A nanobody against a Roseibacillus persicicus phosphatase

The nanobody covers a patch of the Roseibacillus persicicus phosphatase formed by the exposed face of an alanine-rich helix, the chain's N-terminal stretch and neighboring loops bearing acidic residues. All structures here are computed models, and all binding outcomes are predictions drawn from them rather than measurements. Numbering is sequential along each chain and follows no antibody scheme.

Target sequence: MKAPITNCYIVEPGKLIAGEYPRDLEEESSQKKIDSLLAAGVSLFLDLTEEGEGRNPLLPYTHLIREATHQRLPIPDVSTPRNQAEAARILDVIDGAIAKDETVYVHCWGGIGRTGTIVGCWLARHHGGGSAGYTRLQQIWKTCPKSATRDSPETAAQRQFVKDWPAGQ

Starting nanobody: QVQLQESGGGLVQAGGSLRLSCAASGTTFGVLADGWYRQAPGKQREWVAGILSSGKAYYADFVKGRFTISRDNAKNTVFLQMNSLKPEDTAVYYCNRKLRTGGGVSSPWGKGTQVTVSS

Predicted structure:
């Protein structure tokens, strides 16, 4: 599977792409990275990071996304969503965008923990519940280079959150 | 209501060339990006190339240097020039247009055109 930038992966072609925070330190190289996602059809950047996250604030990228939109739905780092209802609202935003023919790029900082949690739940919703969703996530995750050294989702709690997801929810 | 129709696929020997066309009907106003994708049997559809409204073109690593995406706005047509074809390029090729509308985005797909590369 060939992704538009390094450290991202295609969850569902034309609908959902997932990965790491879509910029680096330099403006020009960050614009090229964003443009690659736009050329692959991304029209909504769904940002799971918290504003001001970390010891140094993340560099913004919203000035680079041209006509696409940015929406922040934050999950604290290394955590699950507060409950299944909160996660379901995030999934509803993804599905609402897809229903409007948007292509969504969902990301956190590393594209591993929070992103894997949301992608896993999304797959669970659409593919028969948490066990099936988790299995699909593992197959898709192998297409991301970070899978060589990292598991997704990142923590045992995040992995269990996905496995517990009821079908169709 | 944009519709897309791919053409130009076929059977070609390794090392050969094909030019795929994607004819779009409807308005060119609001086009954000056009892209080519491919799907081999039993595999997930994968992005091949994209072209932004600015005319900037981007390519997946596996096709860079062999394929060229272009767009003719007067003919409302997107092209994929494929050179130095390899058997692993065998797939159904699809075009996709991302179009800004009044309240959202329209993202029609073509029906696909078969490319078969024999060794």
């Amino acid at each position: 599977m060939k992704a538009p930038i390094t450290n991202c992966y295609i969850v569902e072609p034309g609908k959902l792409i997932a990965g790491e925070y879509p910029r680096d330190l330099e403006e020009e190289s960050s614009q090229k990275k964003i443009d690659s996602l736009l050329a692959a059809g991304v029209s909504l950047f769904l940002d799971l990071t918290e504003e001001g996250e970390g010891r140094n604030p993340l560099l913004p990228y919203t000035h680079l996304i041209r006509e696409a939109t940015h929406q922040r739905l934050p999950i604290p780092d290394v955590s699950t969503p507060r409950n299944q209802a909160e996660a379901a609202r995030i999934l509803d935003v993804i599905d609402g965008a897809i229903a409007k023919d948007e292509t969504v790029y969902v990301h956190c900082w590393g594209g591993i923990g929070r992103t894997g949690t949301i992608v896993g739940c999304w797959l669970a919703r659409h593919h028969g519940g948490g066990s099936a969703g988790y299995t699909r996530l593992q197959q898709i995750w192998k297409t991301c280079p970070k899978s060589a050294t990292r598991d997704s989702p990142e923590t045992a709690a995040q992995r269990q959150f996905v496995k517990d997801w009821p079908a169709g929810q | 209501q944009v519709q897309l129709q791919e053409s130009g696929g076929g059977l070609v020997q390794a090392g050969g060339s094909l030019r795929l066309s994607c004819a779009a009907s409807g308005t060119t106003f609001g086009v954000l990006a056009d892209g080519w994708y491919r799907q081999a049997p039993g595999k997930q559809r994968e992005w091949v190339a994209g072209i932004l409204s600015s005319g900037k073109a981007y390519y997946a690593d596996f096709v860079k240097g062999r394929f060229t995406i272009s767009r003719d706005n007067a003919k409302n047509t997107v092209f994929l020039q494929m050179n130095s074809l390899k058997p692993e390029d065998t797939a159904v090729y699809y075009c996709n247009r991302k179009l800004r509308t009044g309240g959202g985005v329209s993202s029609p797909w073509g029906k696909g055109t078969q490319v078969t590369v024999s060794s």

At the outset, the nanobody's Leu52 and Tyr58 in CDR2, with framework Tyr37 and Trp47, meet the target helix spanning Asp35 to Ala40. CDR3 reaches the target loops around Ser43, Glu67 and Asp101. Each round modifies the current lead, initially this starting design, and is judged against it.

Round 1. With proline in place of Tyr58 in CDR2, predicted affinity comes out behind the current lead. The tyrosine hydrogen-bonds to target Asp35 and lies against Asp35, Ser36 and Ala39, whereas the variant has no reliable bound model. Proline offers neither the hydroxyl nor the broad ring and restricts the backbone, any of which could explain the loss.

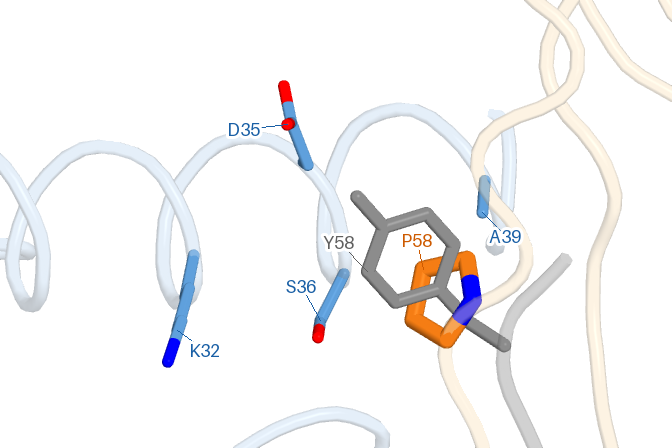
Proline in place of Tyr58 near target Lys32, Asp35, Ser36 and Ala39, with the old side chain gray, the new one orange and target residues blue. These views use one predicted model apiece and draw its polar contacts as dashes; the text counts only contacts that most of the models share.

Round 2. The variant with leucine in place of Asp34 in CDR1 and tryptophan in place of Gly50 in CDR2 is predicted to be a much weaker binder than the current lead. Both original residues only graze target Ala39, and the variant cannot be placed with confidence. Larger side chains may crowd the helix, but the two effects cannot be separated.

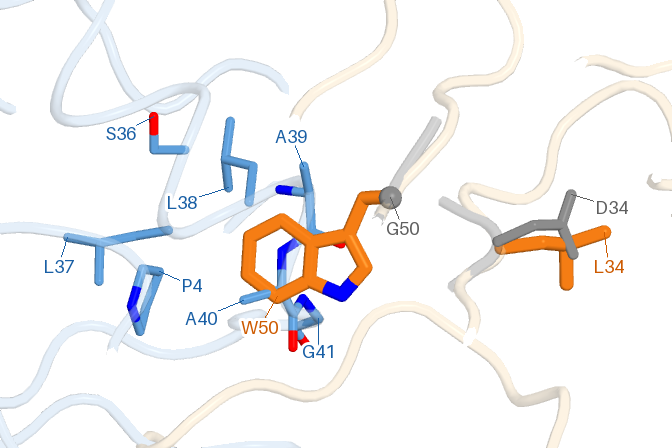
Overlay of leucine in place of Asp34 and tryptophan in place of Gly50, near target Pro4 and Ser36 to Gly41.

Round 3. With tryptophan in place of Ser107 in CDR3, modeled binding goes down. The serine rests against target Asp101, and no dependable complex emerges for the variant. A bulky indole is probably a poor substitute for a small polar group beside this carboxylate.

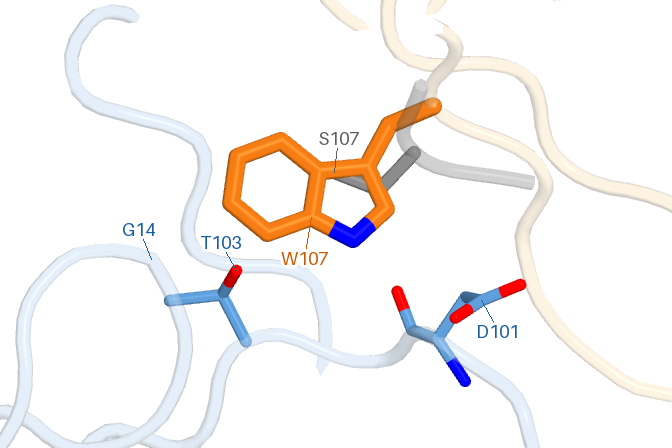
Tryptophan in place of Ser107, with target Gly14, Asp101 and Thr103.

Round 4. Relative to the current lead, alanine in place of both Gly102 and Val105 in CDR3 lowers predicted affinity. The glycine has no lasting target contact, while the valine sits against target Ser43, Asp101 and Glu102. The variant's placement is uncertain, and either reduced packing or reduced loop flexibility could be responsible.

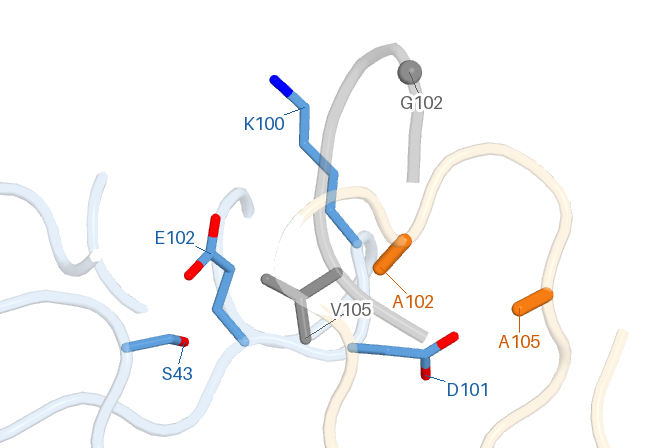
Overlay of alanine in place of Gly102 and Val105, near target Ser43, Lys100, Asp101 and Glu102.

Round 5. Computed affinity with serine in place of Gly50 turns out lower. The glycine just brushes target Ala39, and the serine variant yields no trustworthy arrangement. That so small an addition is disfavored suggests little spare room here, or a backbone that needs glycine.

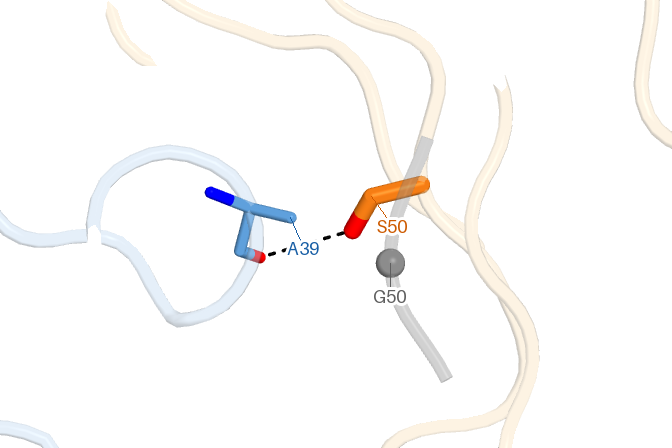
Serine in place of Gly50, beside target Ala39.

Round 6. Aspartate in place of Gly50 is predicted to hurt binding severely. Again the light touch on target Ala39 gives way to an unresolved complex. Aspartate may compound the crowding by burying a charge against a nonpolar part of the helix.

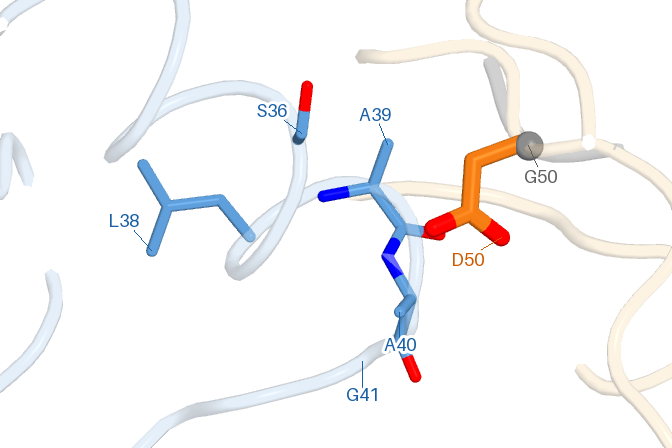
Overlay of aspartate in place of Gly50, near target Ser36 and Leu38 to Gly41.

Round 7. With phenylalanine in place of Leu52 in CDR2, modeled affinity comes out far behind the current lead. Leucine nestles against target Asp35, Leu38 and Ala39, while the variant finds no convincing position. The ring is presumably too large or rigid for this spot. No replacement so far is retained.

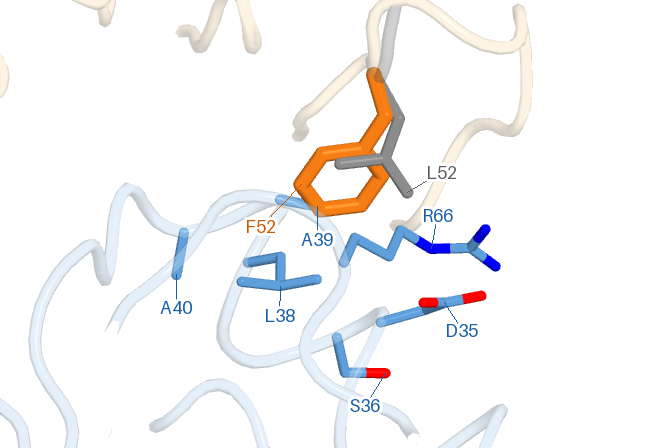
Overlay of phenylalanine in place of Leu52, near target Asp35, Leu38, Ala39 and Arg66.

Round 8. The variant with arginine in place of Thr101 in CDR3 is predicted to be a much stronger binder and becomes the current lead. Threonine makes no persistent contact, whereas arginine packs against target Glu102 and forms a salt bridge with it, a pairing suited to its length and positive charge.

The surrounding interface also shifts. Nanobody Leu32 moves from target Glu67 to Gly41 and Ser43, and nanobody Ala33 meets target Ala39. Nanobody Arg100 loses its hydrogen bond to the target Glu67 backbone, and Val105 leaves target Glu102. The gain may reflect this resettling as well as the charge pair.

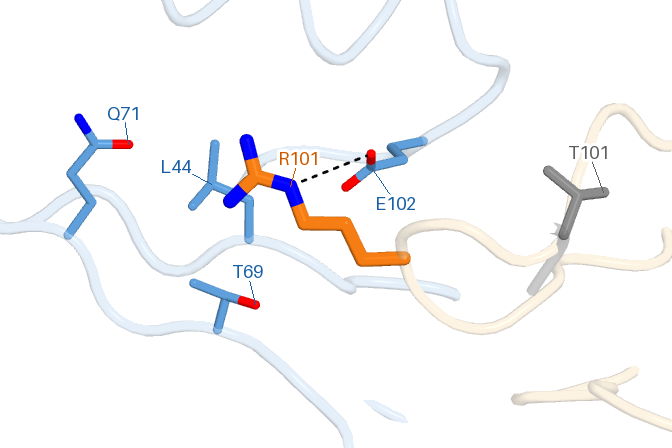
Overlay of arginine in place of Thr101, with target Leu44, Thr69, Gln71 and Glu102.

Round 9. With glutamate in place of Gly104 in CDR3, predicted binding falls. Glycine skims target Lys100, but glutamate forms no stable contact, despite the opposite charges. Nanobody Leu32 slips from target Gly41 and Ser43 back to Glu67, and nanobody Lys56 approaches the like-charged target Arg66. The replacement appears to unsettle the fit and is dropped.

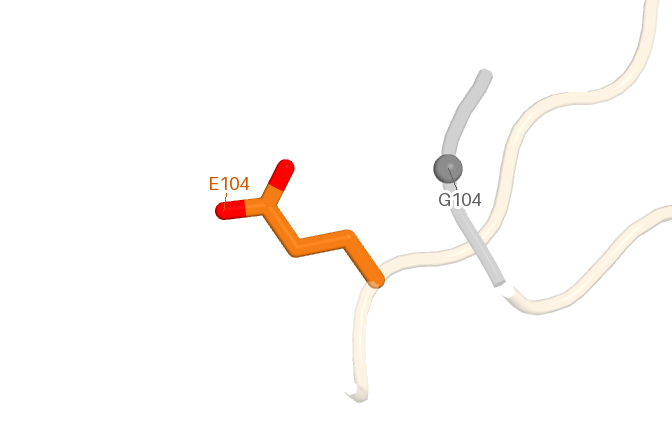
Overlay of glutamate in place of Gly104, with no target residue close enough to draw.

Round 10. Against the current lead, alanine in place of Gly50 together with arginine in place of Gly104 sharply lowers computed affinity. The glycines lightly touch target Ala39 and Lys100, respectively, and the variant has no secure bound model. Crowding at the helix and repulsion from the lysine are both plausible, and neither can be singled out.

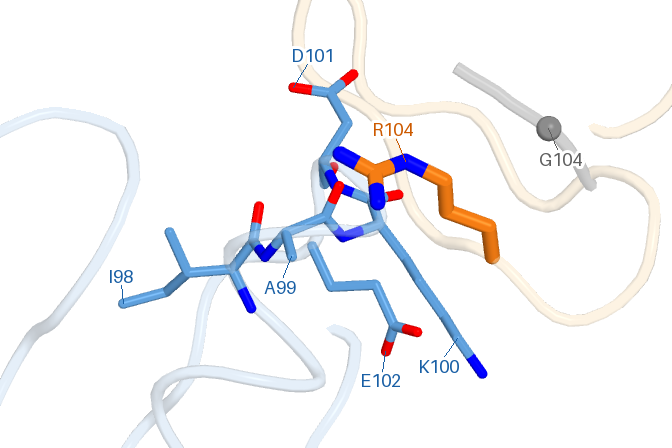
Overlay of arginine in place of Gly104, near target Ile98 to Glu102.

Round 11. Predicted affinity with arginine in place of Ser54 in CDR2 turns out higher, and this variant becomes the current lead. Serine has no regular partner, but arginine reaches target Asp35 and Glu67 and forms salt bridges with both. These apparently outweigh its proximity to the positive target Arg66 and the lost packing of nanobody Trp47 on target Ala3.

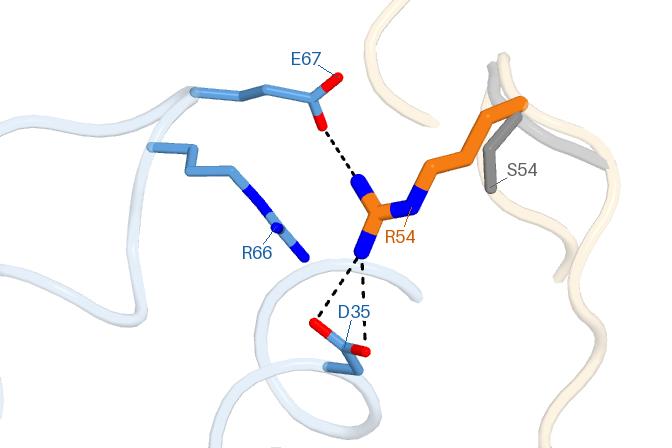
Arginine in place of Ser54, with target Asp35, Arg66 and Glu67.

Round 12. Aspartate in place of Arg101 is expected to hurt binding greatly and is not kept. Arginine lies against target Glu102, while aspartate holds no contact, as might be expected of a short acidic side chain near an acidic loop. Nanobody Leu32 also leaves target Gly41 and Ser43, undoing part of the arrangement from round 8.

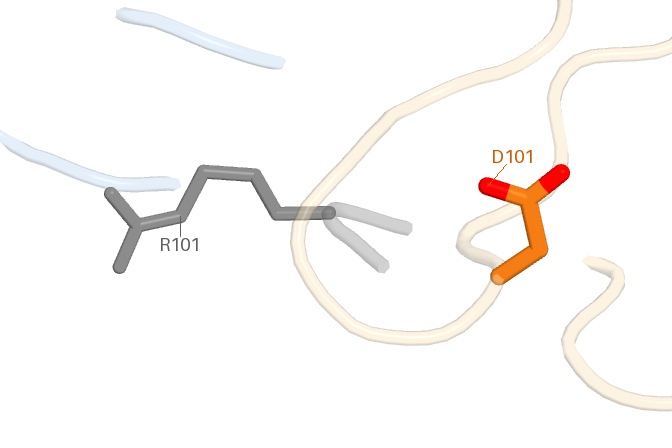
Overlay of aspartate in place of Arg101, with no target residue close enough to draw.

Round 13. With serine in place of Phe29 in CDR1, computed affinity comes out far behind the current lead. Neither residue has a sustained target contact, so direct contacts do not explain the result. The effect may pass through the shape of CDR1, since its Leu32 leaves target Gly41 and Ser43 and its Ala33 leaves target Ala39. The lead is unchanged.

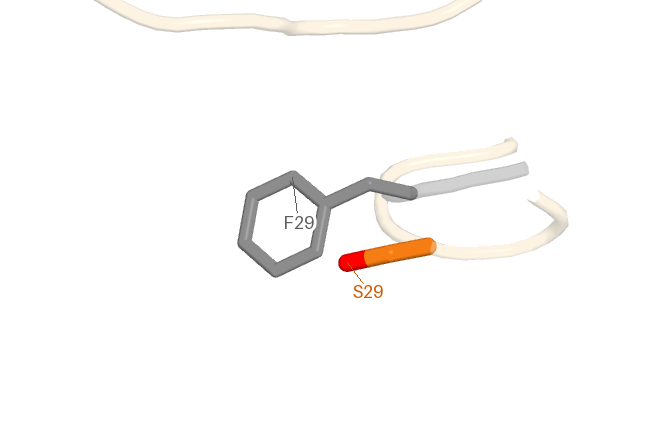
Overlay of serine in place of Phe29, with no target residue close enough to draw.

Round 14. The variant with isoleucine in place of Leu52 is predicted to be a much weaker binder than the current lead. Both isomers touch target Asp35, Leu38 and Ala39, so these contacts do not account for the drop. Branching nearer the backbone may alter the seating, as nanobody Leu32, Trp47 and Lys98 lose packing on target Gly41, Pro4 and Gly14, respectively. Leucine stays.

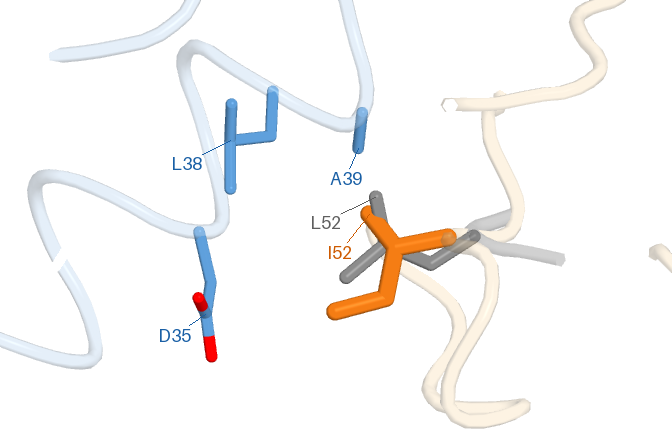
Isoleucine in place of Leu52, against target Asp35, Leu38 and Ala39.

Round 15. With serine in place of Phe29 and alanine in place of Ser106 in CDR3, modeled binding goes up, and both replacements enter the current lead. Position 29 still makes no steady contact. Ser106 hydrogen-bonds to target Asp101, whereas alanine pairs backbone to backbone with target Ala99. Nanobody Gly103 and Gly104 gain backbone hydrogen bonds to target Lys100, and nanobody Lys98 bonds to target Thr103, although Arg101 no longer packs on target Glu102.

Since Ser29 alone is strongly unfavorable in round 13, Ala106 makes the difference in this background, perhaps because losing the hydroxyl frees CDR3 to realign. Ala106 without Ser29 is untested.

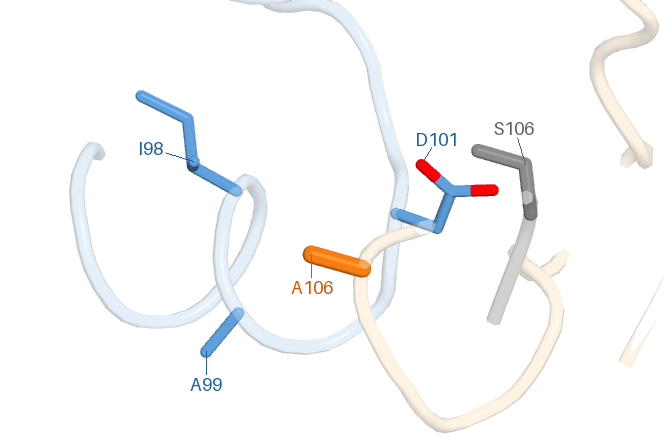
Overlay of alanine in place of Ser106, with target Ile98, Ala99 and Asp101.

Round 16. Taking the current lead as baseline, valine in place of Leu52 lowers predicted affinity. Valine keeps contact with target Leu38 and Ala39 but no longer reaches Asp35, and nanobody Arg100 loses a salt bridge with target Glu67. Alongside phenylalanine and isoleucine, this suggests a need for leucine's particular length and shape.

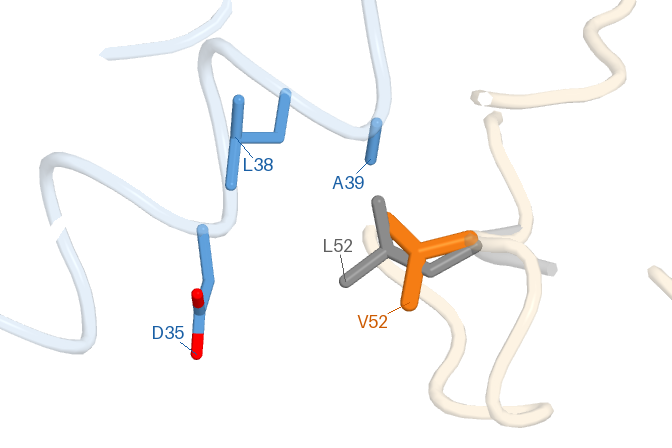
Valine in place of Leu52, with target Asp35, Leu38 and Ala39.

Round 17. Computed affinity with proline in place of Ile51 and threonine in place of Tyr58, both in CDR2, turns out far lower. Isoleucine only grazes target Ala39, while tyrosine covers Asp35, Ser36 and Ala39 and hydrogen-bonds to Asp35. No reliable complex is obtained. Proline may distort the strand and threonine may fall short of the helix, but their shares are unknown.

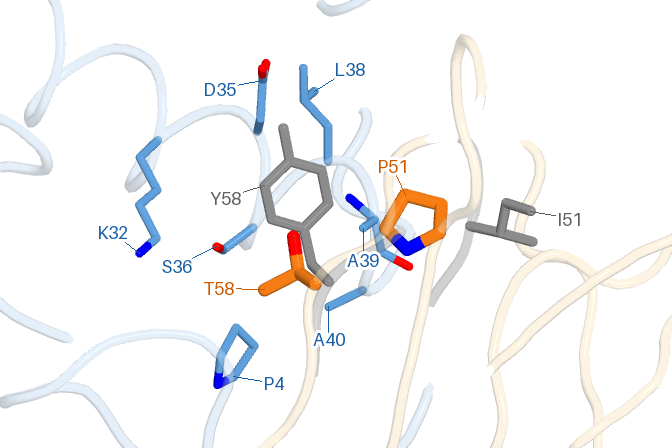
Overlay of proline in place of Ile51 and threonine in place of Tyr58, near target Pro4, Asp35, Ser36, Ala39 and Ala40.

The best design overall is the round 15 lead, carrying Ser29, Arg54, Arg101 and Ala106. Its interface is modeled with confidence, and its predicted binding is far better than that of the starting nanobody.

Final nanobody: QVQLQESGGGLVQAGGSLRLSCAASGTTSGVLADGWYRQAPGKQREWVAGILSRGKAYYADFVKGRFTISRDNAKNTVFLQMNSLKPEDTAVYYCNRKLRRGGGVASPWGKGTQVTVSS

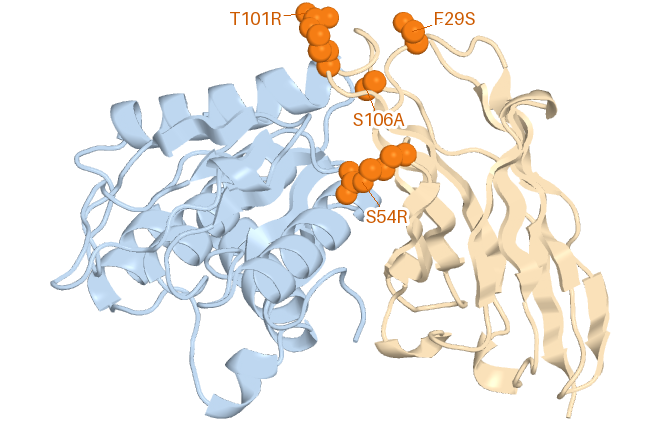
The final complex, with the target pale blue, the nanobody pale orange and side chains that differ from the start as orange spheres.

The predictions favor a close fit to the target helix from Asp35 to Ala40, with nanobody leucine at 52, tyrosine at 58 and glycine at 50. Framework Tyr37 and Trp47 support this fit at target Ala40, and Leu32 rests on target Gly41 and Ser43. Around it, they favor long basic side chains: nanobody Arg54 toward target Asp35, Arg100 toward target Glu67 and Lys98 toward target Asp101. Arginine is also preferred at 101, although its contact with target Glu102 does not persist in the final model.

Along CDR3, the models favor small residues, with Gly103, Gly104 and Ala106 bonding to the backbone of target Ala99 and Lys100, and Ser107 to target Asp101. They disfavor a side chain at 50, reshaping Leu52, replacing Tyr58, acidic residues at 101 or 104, bulk at 107, and serine at 29 without alanine at 106.